User: A methionine on a surface loop marks this site on the fasciclin domain-containing protein from Salinibacter ruber. How does this minibinder meet it?

Target: MADSTTIPRMLTTDDRFSTLRAALDSTGLDSLLATGGPFTLFAPPNGAFASASAGAAEDVLTGDRDRLRALLSRHVVGGRVAVGGRPGPRSVVPMSGDTLSLRPAPDGVRIDGIPILDANIQAGNGRIHVVDAVLRAPGSDAP

Starting binder: FLKGKVLTEKEFDEEFEKFFKRYMRLYNKGVKNGEVEPMKPGTILAVKKFMYETNRLLWLRLKRRAAQ

Predicted structure:
């Protein structure tokens, strides 16, 4: 019963995430997210994919599964991670292996500088945090 | 770990194991600090397999491009 509300299933009921659902399906990550856990998904809505660099949006549109799989692995953290309630910045490590920084800000919490629009959505096997943009590879933001 | 030169198959496997060791160190630190509710043990193995396959696909792309 509770496990029937897995992360991928929760996304199927929300039209904001149709692009993300398609990407998870084409890469097989939805199977991992449905049967394992707990996981935390940083979920960009459709608008965030439309705004992303040509690489992210192009990967979804063209079905370049290998690049898309790598991109999506940056959005999935093993284990359940809550957002908020802590005073300082934190590092989390997604399945891509490159750390992400959760930082408090006057407008809420940001992950690598990207606003979290809707935090701590509970799934049976994890959590979903809605993010304002696609999370990018760390090399693209090097100083 | 894949930047720079195209790795041999042995070098790729060695670098992946270093990558996974670092991942597990960071993951375990988060669990110990109370920041992460841990994955089930079977899930950790599934995650490692997924990570390996993902990086192997990227590595094979680099090899194919280098051969062209």
């Amino acid at each position: 019963m509770a496990d029937s509300t897995t992360i991928p299933r929760m996304l199927t009921t929300d039209d904001r995430f149709s692009t993300l659902r398609a990407a998870l399906d084409s890469t097989g990550l939805d199977s991992l997210l449905a049967t394992g856990g707990p996981f935390t998904l940083f979920a960009p809505p459709n608008g965030a994919f439309a705004s992303a660099s040509a690489g992210a949006a192009e990967d979804v549109l063209t079905g370049d599964r290998d690049r898309l799989r790598a991109l999506l692995s940056r959005h999935v953290v093993g284990g359940r991670v809550a957002v908020g309630g802590r005073p300082g910045p934190r590092s989390v490590v997604p399945m891509s292996g490159d750390t992400l920084s959760l930082r408090p800000a006057p407008d809420g919490v940001r992950i690598d500088g990207i606003p979290i629009l809707d935090a701590n959505i509970q799934a049976g096997n994890g959590r979903i945090h809605v993010v304002d943009a696609v999370l990018r590879a760390p090399g693209s933001d090097a100083p | 770990f894949l930047k720079g030169k195209v790795l041999t198959e042995k070098e790729f496997d060695e670098e992946f194991e270093k990558f996974f060791k670092r991942y597990m160190r960071l993951y375990n630190k988060g669990v110990k600090n109370g920041e992460v509710e841990p994955m089930k043990p079977g899930t950790i193995l599934a995650v490692k397999k997924f990570m390996y396959e993902t990086n192997r696909l990227l590595w094979l792309r680099l090899k194919r491009r280098a051969a062209q």

Advisor: The binder's second helix rests V47, F50 and M51 against that residue, M95. Its first helix covers the target's V93, and the connecting loop runs past the target's G37 and R80. Every structure and binding outcome here is computed, not measured. Each round changes the reference, the best binder so far.

User: What about L to M at position 57 with R to Q at position 61?

Advisor: Predicted binding is essentially unchanged. M57 still touches the target's D66. Q61 trades a salt bridge to the target's D64 for a hydrogen bond to D66 and removes a positive charge near R67, so the effects may cancel.

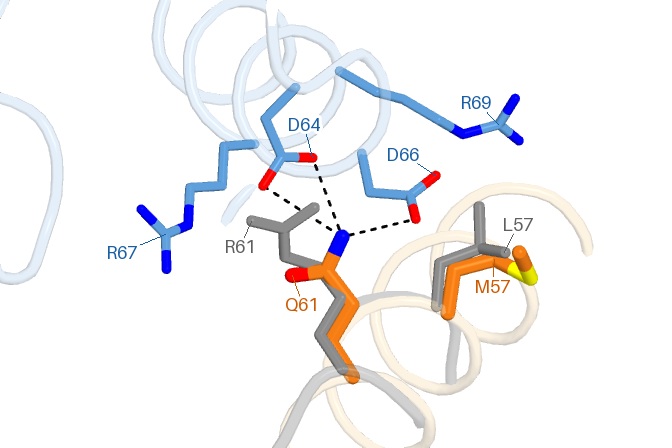
Positions 57 and 61 near the target's D64, D66 and R67, with old side chains gray, new ones orange and target residues blue. These views use one predicted model apiece and draw its polar contacts as dashes; the discussion ignores those that don't recur across predictions.

User: And E to P at position 37 with R to E at position 61?

Advisor: These are predicted to impair binding severely, leaving no reliable pose. E37 pairs with the target's R80 through both charge and backbone, and proline has neither a charge nor an amide hydrogen. E61 may also repel the target's D64.

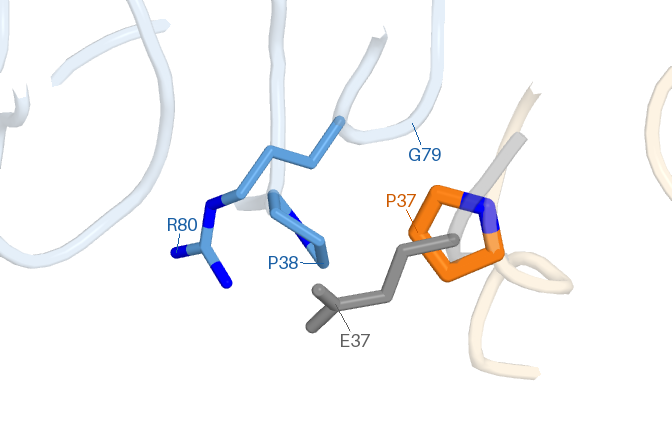
E to P at position 37, overlaid on the earlier pose, beside the target's R80.

User: F to L at position 1, G to K at position 30 and T to S at position 43?

Advisor: This trio is predicted to improve binding greatly and becomes the reference. Where glycine made no lasting contact, K30 hydrogen-bonds to the target's S91 and touches V92, a plausible source of the gain. S43 packs less than threonine but keeps the bond to the target's G37 backbone. Position 1 stays off the interface.

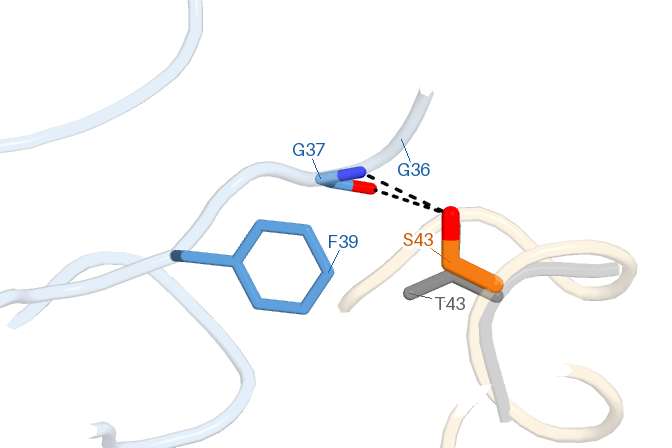
T to S at position 43, near the target's G36, G37 and F39.

User: P to M at position 38 and V to W at position 47?

Advisor: Predicted binding holds level, so the reference stays. W47 reaches beyond the target's F39 and M95 to L32 and V76 through G78, while M38 only grazes the target. The extra packing brings no evident benefit.

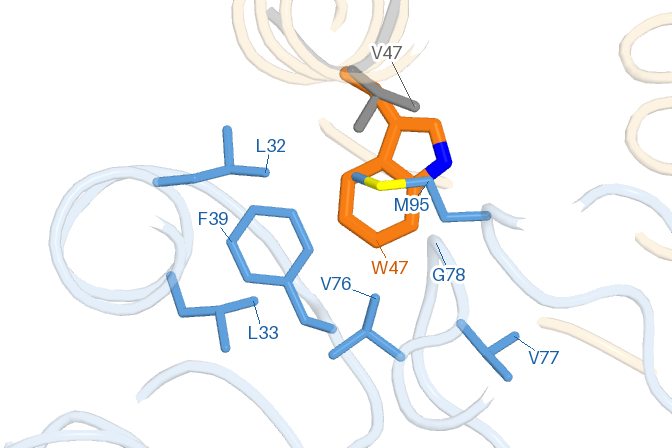
V to W at position 47, among the target's L32, F39 and M95.

User: M to G at position 39, E to G at position 53 and R to E at position 61?

Advisor: Together they are predicted to impair binding heavily. Glycines give up M39's packing against the target's G37, F39 and G78, and E53's salt bridge to R69. E61 loses the bridge to the target's D64. Any of these could matter.

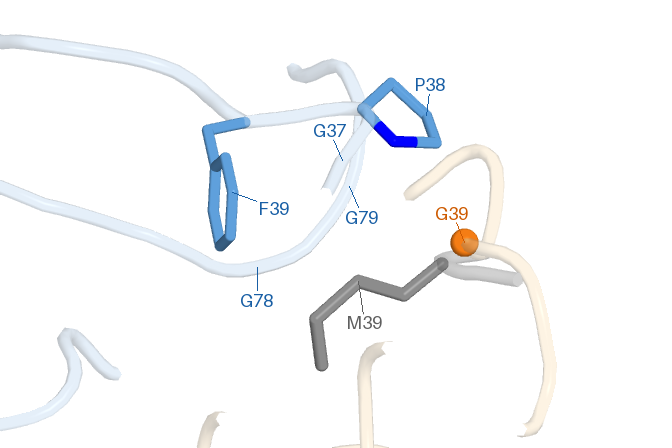
M to G at position 39, near the target's G37, F39 and G78.

User: V to N at position 36, F to L at position 50 and R to Q at position 61?

Advisor: Expect these to impair binding sharply. N36 adds a hydrogen bond to the target's R80 backbone, but L50 no longer reaches L32, and Q61 finds no steady partner. The binder shifts, weakening its first helix's contacts.

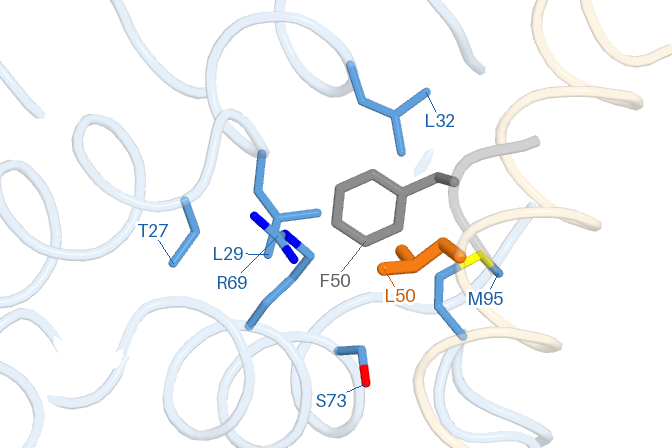
F to L at position 50, among the target's L29, L32 and M95.

User: L to S at position 2 with R to Q at position 61?

Advisor: The pair is predicted to improve binding and is carried forward. Q61 hydrogen-bonds to the target's D64 and D66 without placing a like charge beside R67. Position 2 makes no lasting contact, making glutamine the likelier cause, though it is never tested alone and brings no gain in the earlier combinations.

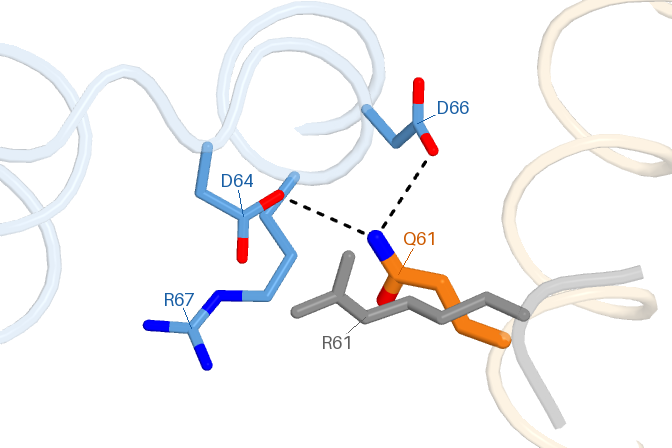
R to Q at position 61, beside the target's D64, D66 and R67.

User: F to Y at position 19 and M to F at position 39?

Advisor: They are predicted to impair binding badly, and no trustworthy pose emerges. In the reference, F19 lies on the target's S96 and G97, and M39 on G37, F39 and G78. An added hydroxyl or a rigid ring may fit poorly so near the backbone.

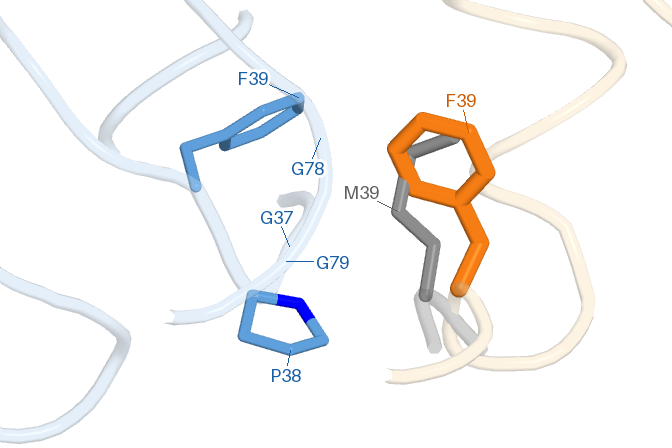
M to F at position 39, near the target's G37, F39 and G78.

User: E to K at position 17 and S to T at position 43?

Advisor: Predicted binding barely moves, and neither is kept. Position 17 has no steady contact. T43 regains packing on the target's G36, G37 and F39, while M39 loses some. This suggests that serine is not what drives the third round's gain.

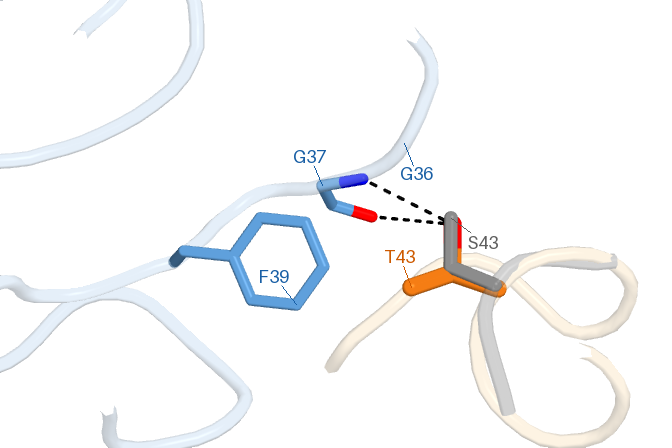
S to T at position 43, beside the target's G36, G37 and F39.

User: L to F at position 26, K to R at position 30 and F to M at position 50?

Advisor: The set is predicted to impair binding greatly. F26 adds contact with the target's S91, but R30 bonds only to that serine's backbone, and M50 loses the target's L32 and M95. Thinner hydrophobic packing may contribute.

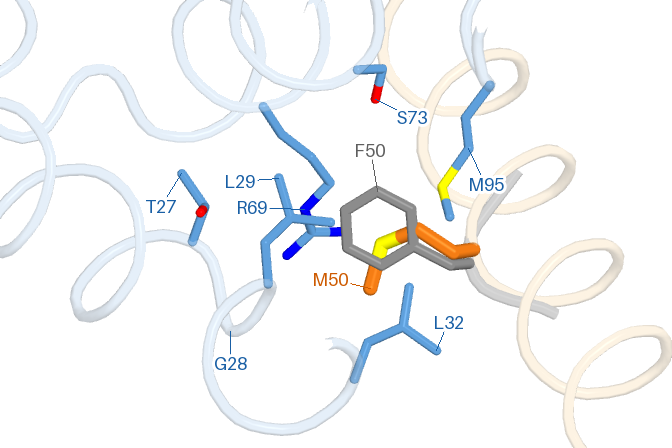
F to M at position 50, near the target's L29, L32 and M95.

User: E to N at position 35, F to K at position 50 and T to S at position 54?

Advisor: These too are predicted to impair binding, though less drastically. N35 moves from the target's P89 to R90 and S91. K50 retains contact with the target's L29, L32 and M95 and bonds to G28's backbone, but brings positive charge near R69. That arginine loses its bonds to binder positions 53 and 54.

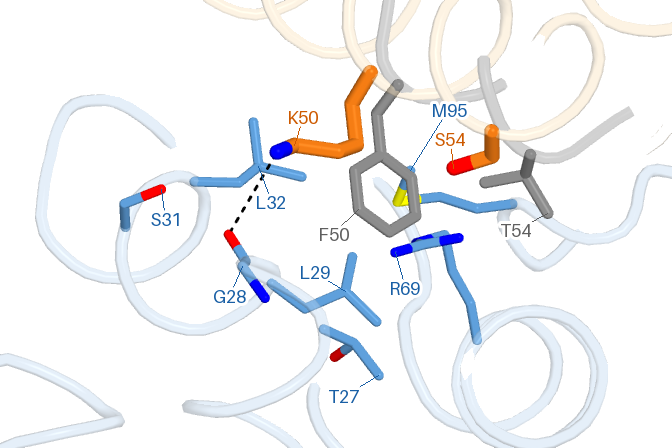
F to K at position 50 and T to S at position 54, near the target's L29, R69 and M95.

User: V to A at position 36 with E to R at position 37?

Advisor: The prediction is that they impair binding severely, with no dependable pose. Alanine offers less to the target's G79, and arginine replaces R80's acidic partner with a probably repulsive charge.

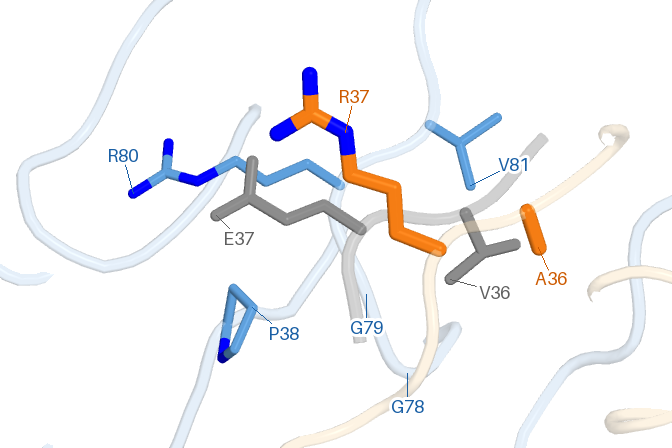
V to A at position 36 and E to R at position 37, near the target's G79 and R80.

User: F to T at position 19, E to K at position 35 and F to T at position 50?

Advisor: This combination is predicted to impair binding markedly. K35 still touches the target's P89, but T19 leaves S96 and G97, and T50 keeps only M95 of its partners. Threonine seems too small to replace these rings.

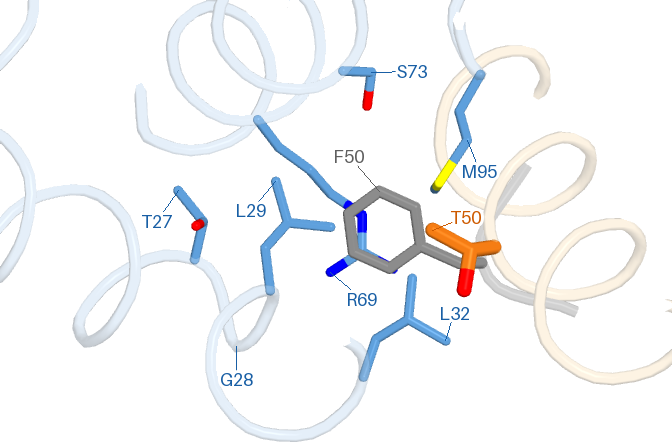
F to T at position 50, near the target's L29, L32, R69 and M95.

User: Y to E at position 23, M to I at position 39 and A to I at position 46?

Advisor: They are expected to impair binding greatly, and the pose is unresolved. Glutamate replaces a ring that covers the target's V93, while branched isoleucines might crowd the target's G37 and L32.

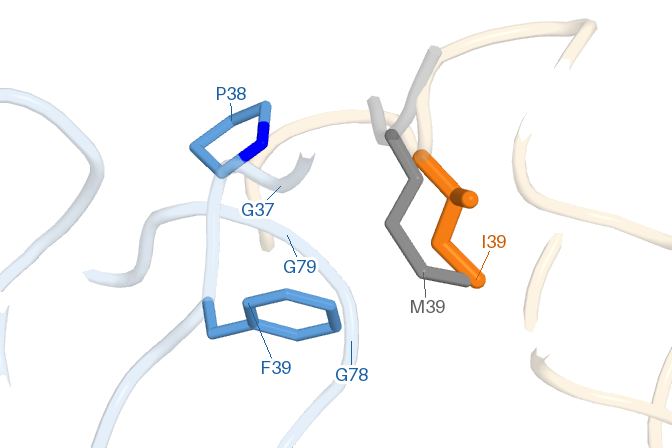
M to I at position 39, overlaid on the earlier pose, near the target's G37 and F39.

User: Y to L at position 23, P to Y at position 38 and M to T at position 39?

Advisor: Again the changes are predicted to impair binding severely, without a credible pose. The ring over the target's V93 goes, the loop loses a stiffening proline, and threonine lacks methionine's reach. Their effects cannot be separated.

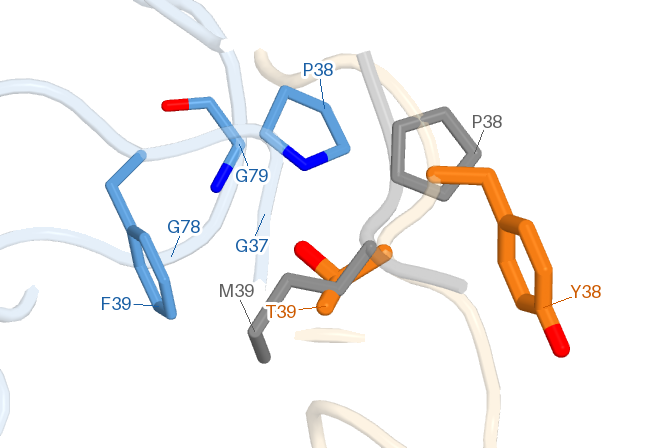
P to Y at position 38 and M to T at position 39, near the target's G37, P38 and F39.

User: E to A at position 35 and M to P at position 39?

Advisor: These are predicted to impair binding drastically, with the binder's placement uncertain. Alanine offers less to the target's P89. Proline may distort the loop between E37 and K40, whose backbones bond to the target.

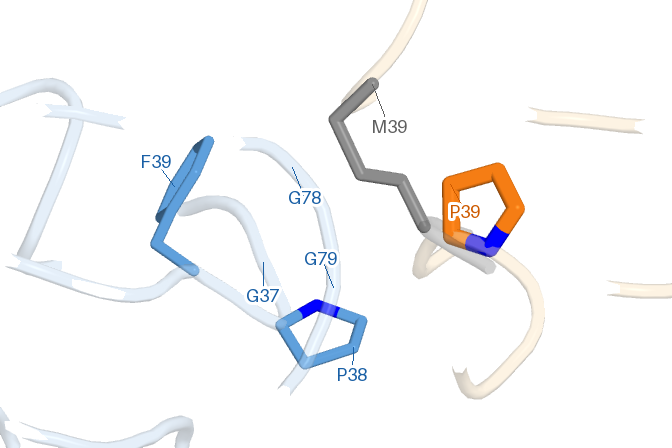
M to P at position 39, near the target's G37, F39 and G78.

User: Which design comes out ahead, and what does this target want?

Advisor: The seventh round's design, predicted to bind far better than the start, carries L1, S2, K30, S43 and Q61.

Final binder: LSKGKVLTEKEFDEEFEKFFKRYMRLYNKKVKNGEVEPMKPGSILAVKKFMYETNRLLWLQLKRRAAQ

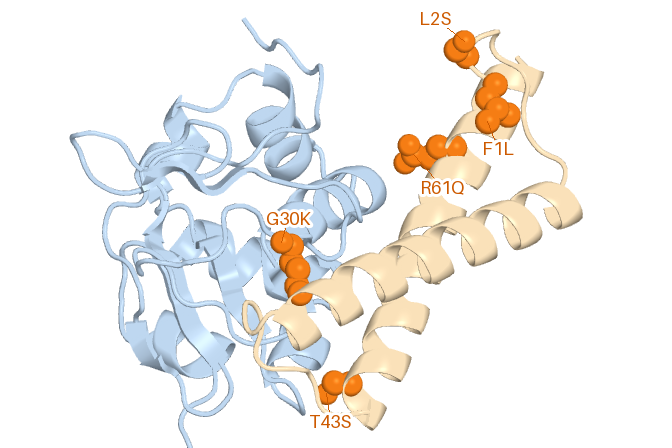
The final complex, with the target pale blue, the binder pale orange and changed side chains as orange spheres.

The predictions favor F50's ring among the target's L29, L32 and M95, with F19, Y23 and L26 covering the target's V93, S96 and G97. In the binder's loop, they favor acidic E37 opposite R80 and flexible, hydrophobic M39 against the target's F39. Among polar contacts, they favor K30 reaching the target's S91, E53 and T54 holding R69, and neutral Q61 beside D64 and D66. Position 43 accepts serine or threonine, and 47 tolerates tryptophan.

They argue against replacing Y23, E37, M39 or either interface phenylalanine, and against glutamate at 61. Those changes all come in combinations, so each position's importance remains an inference.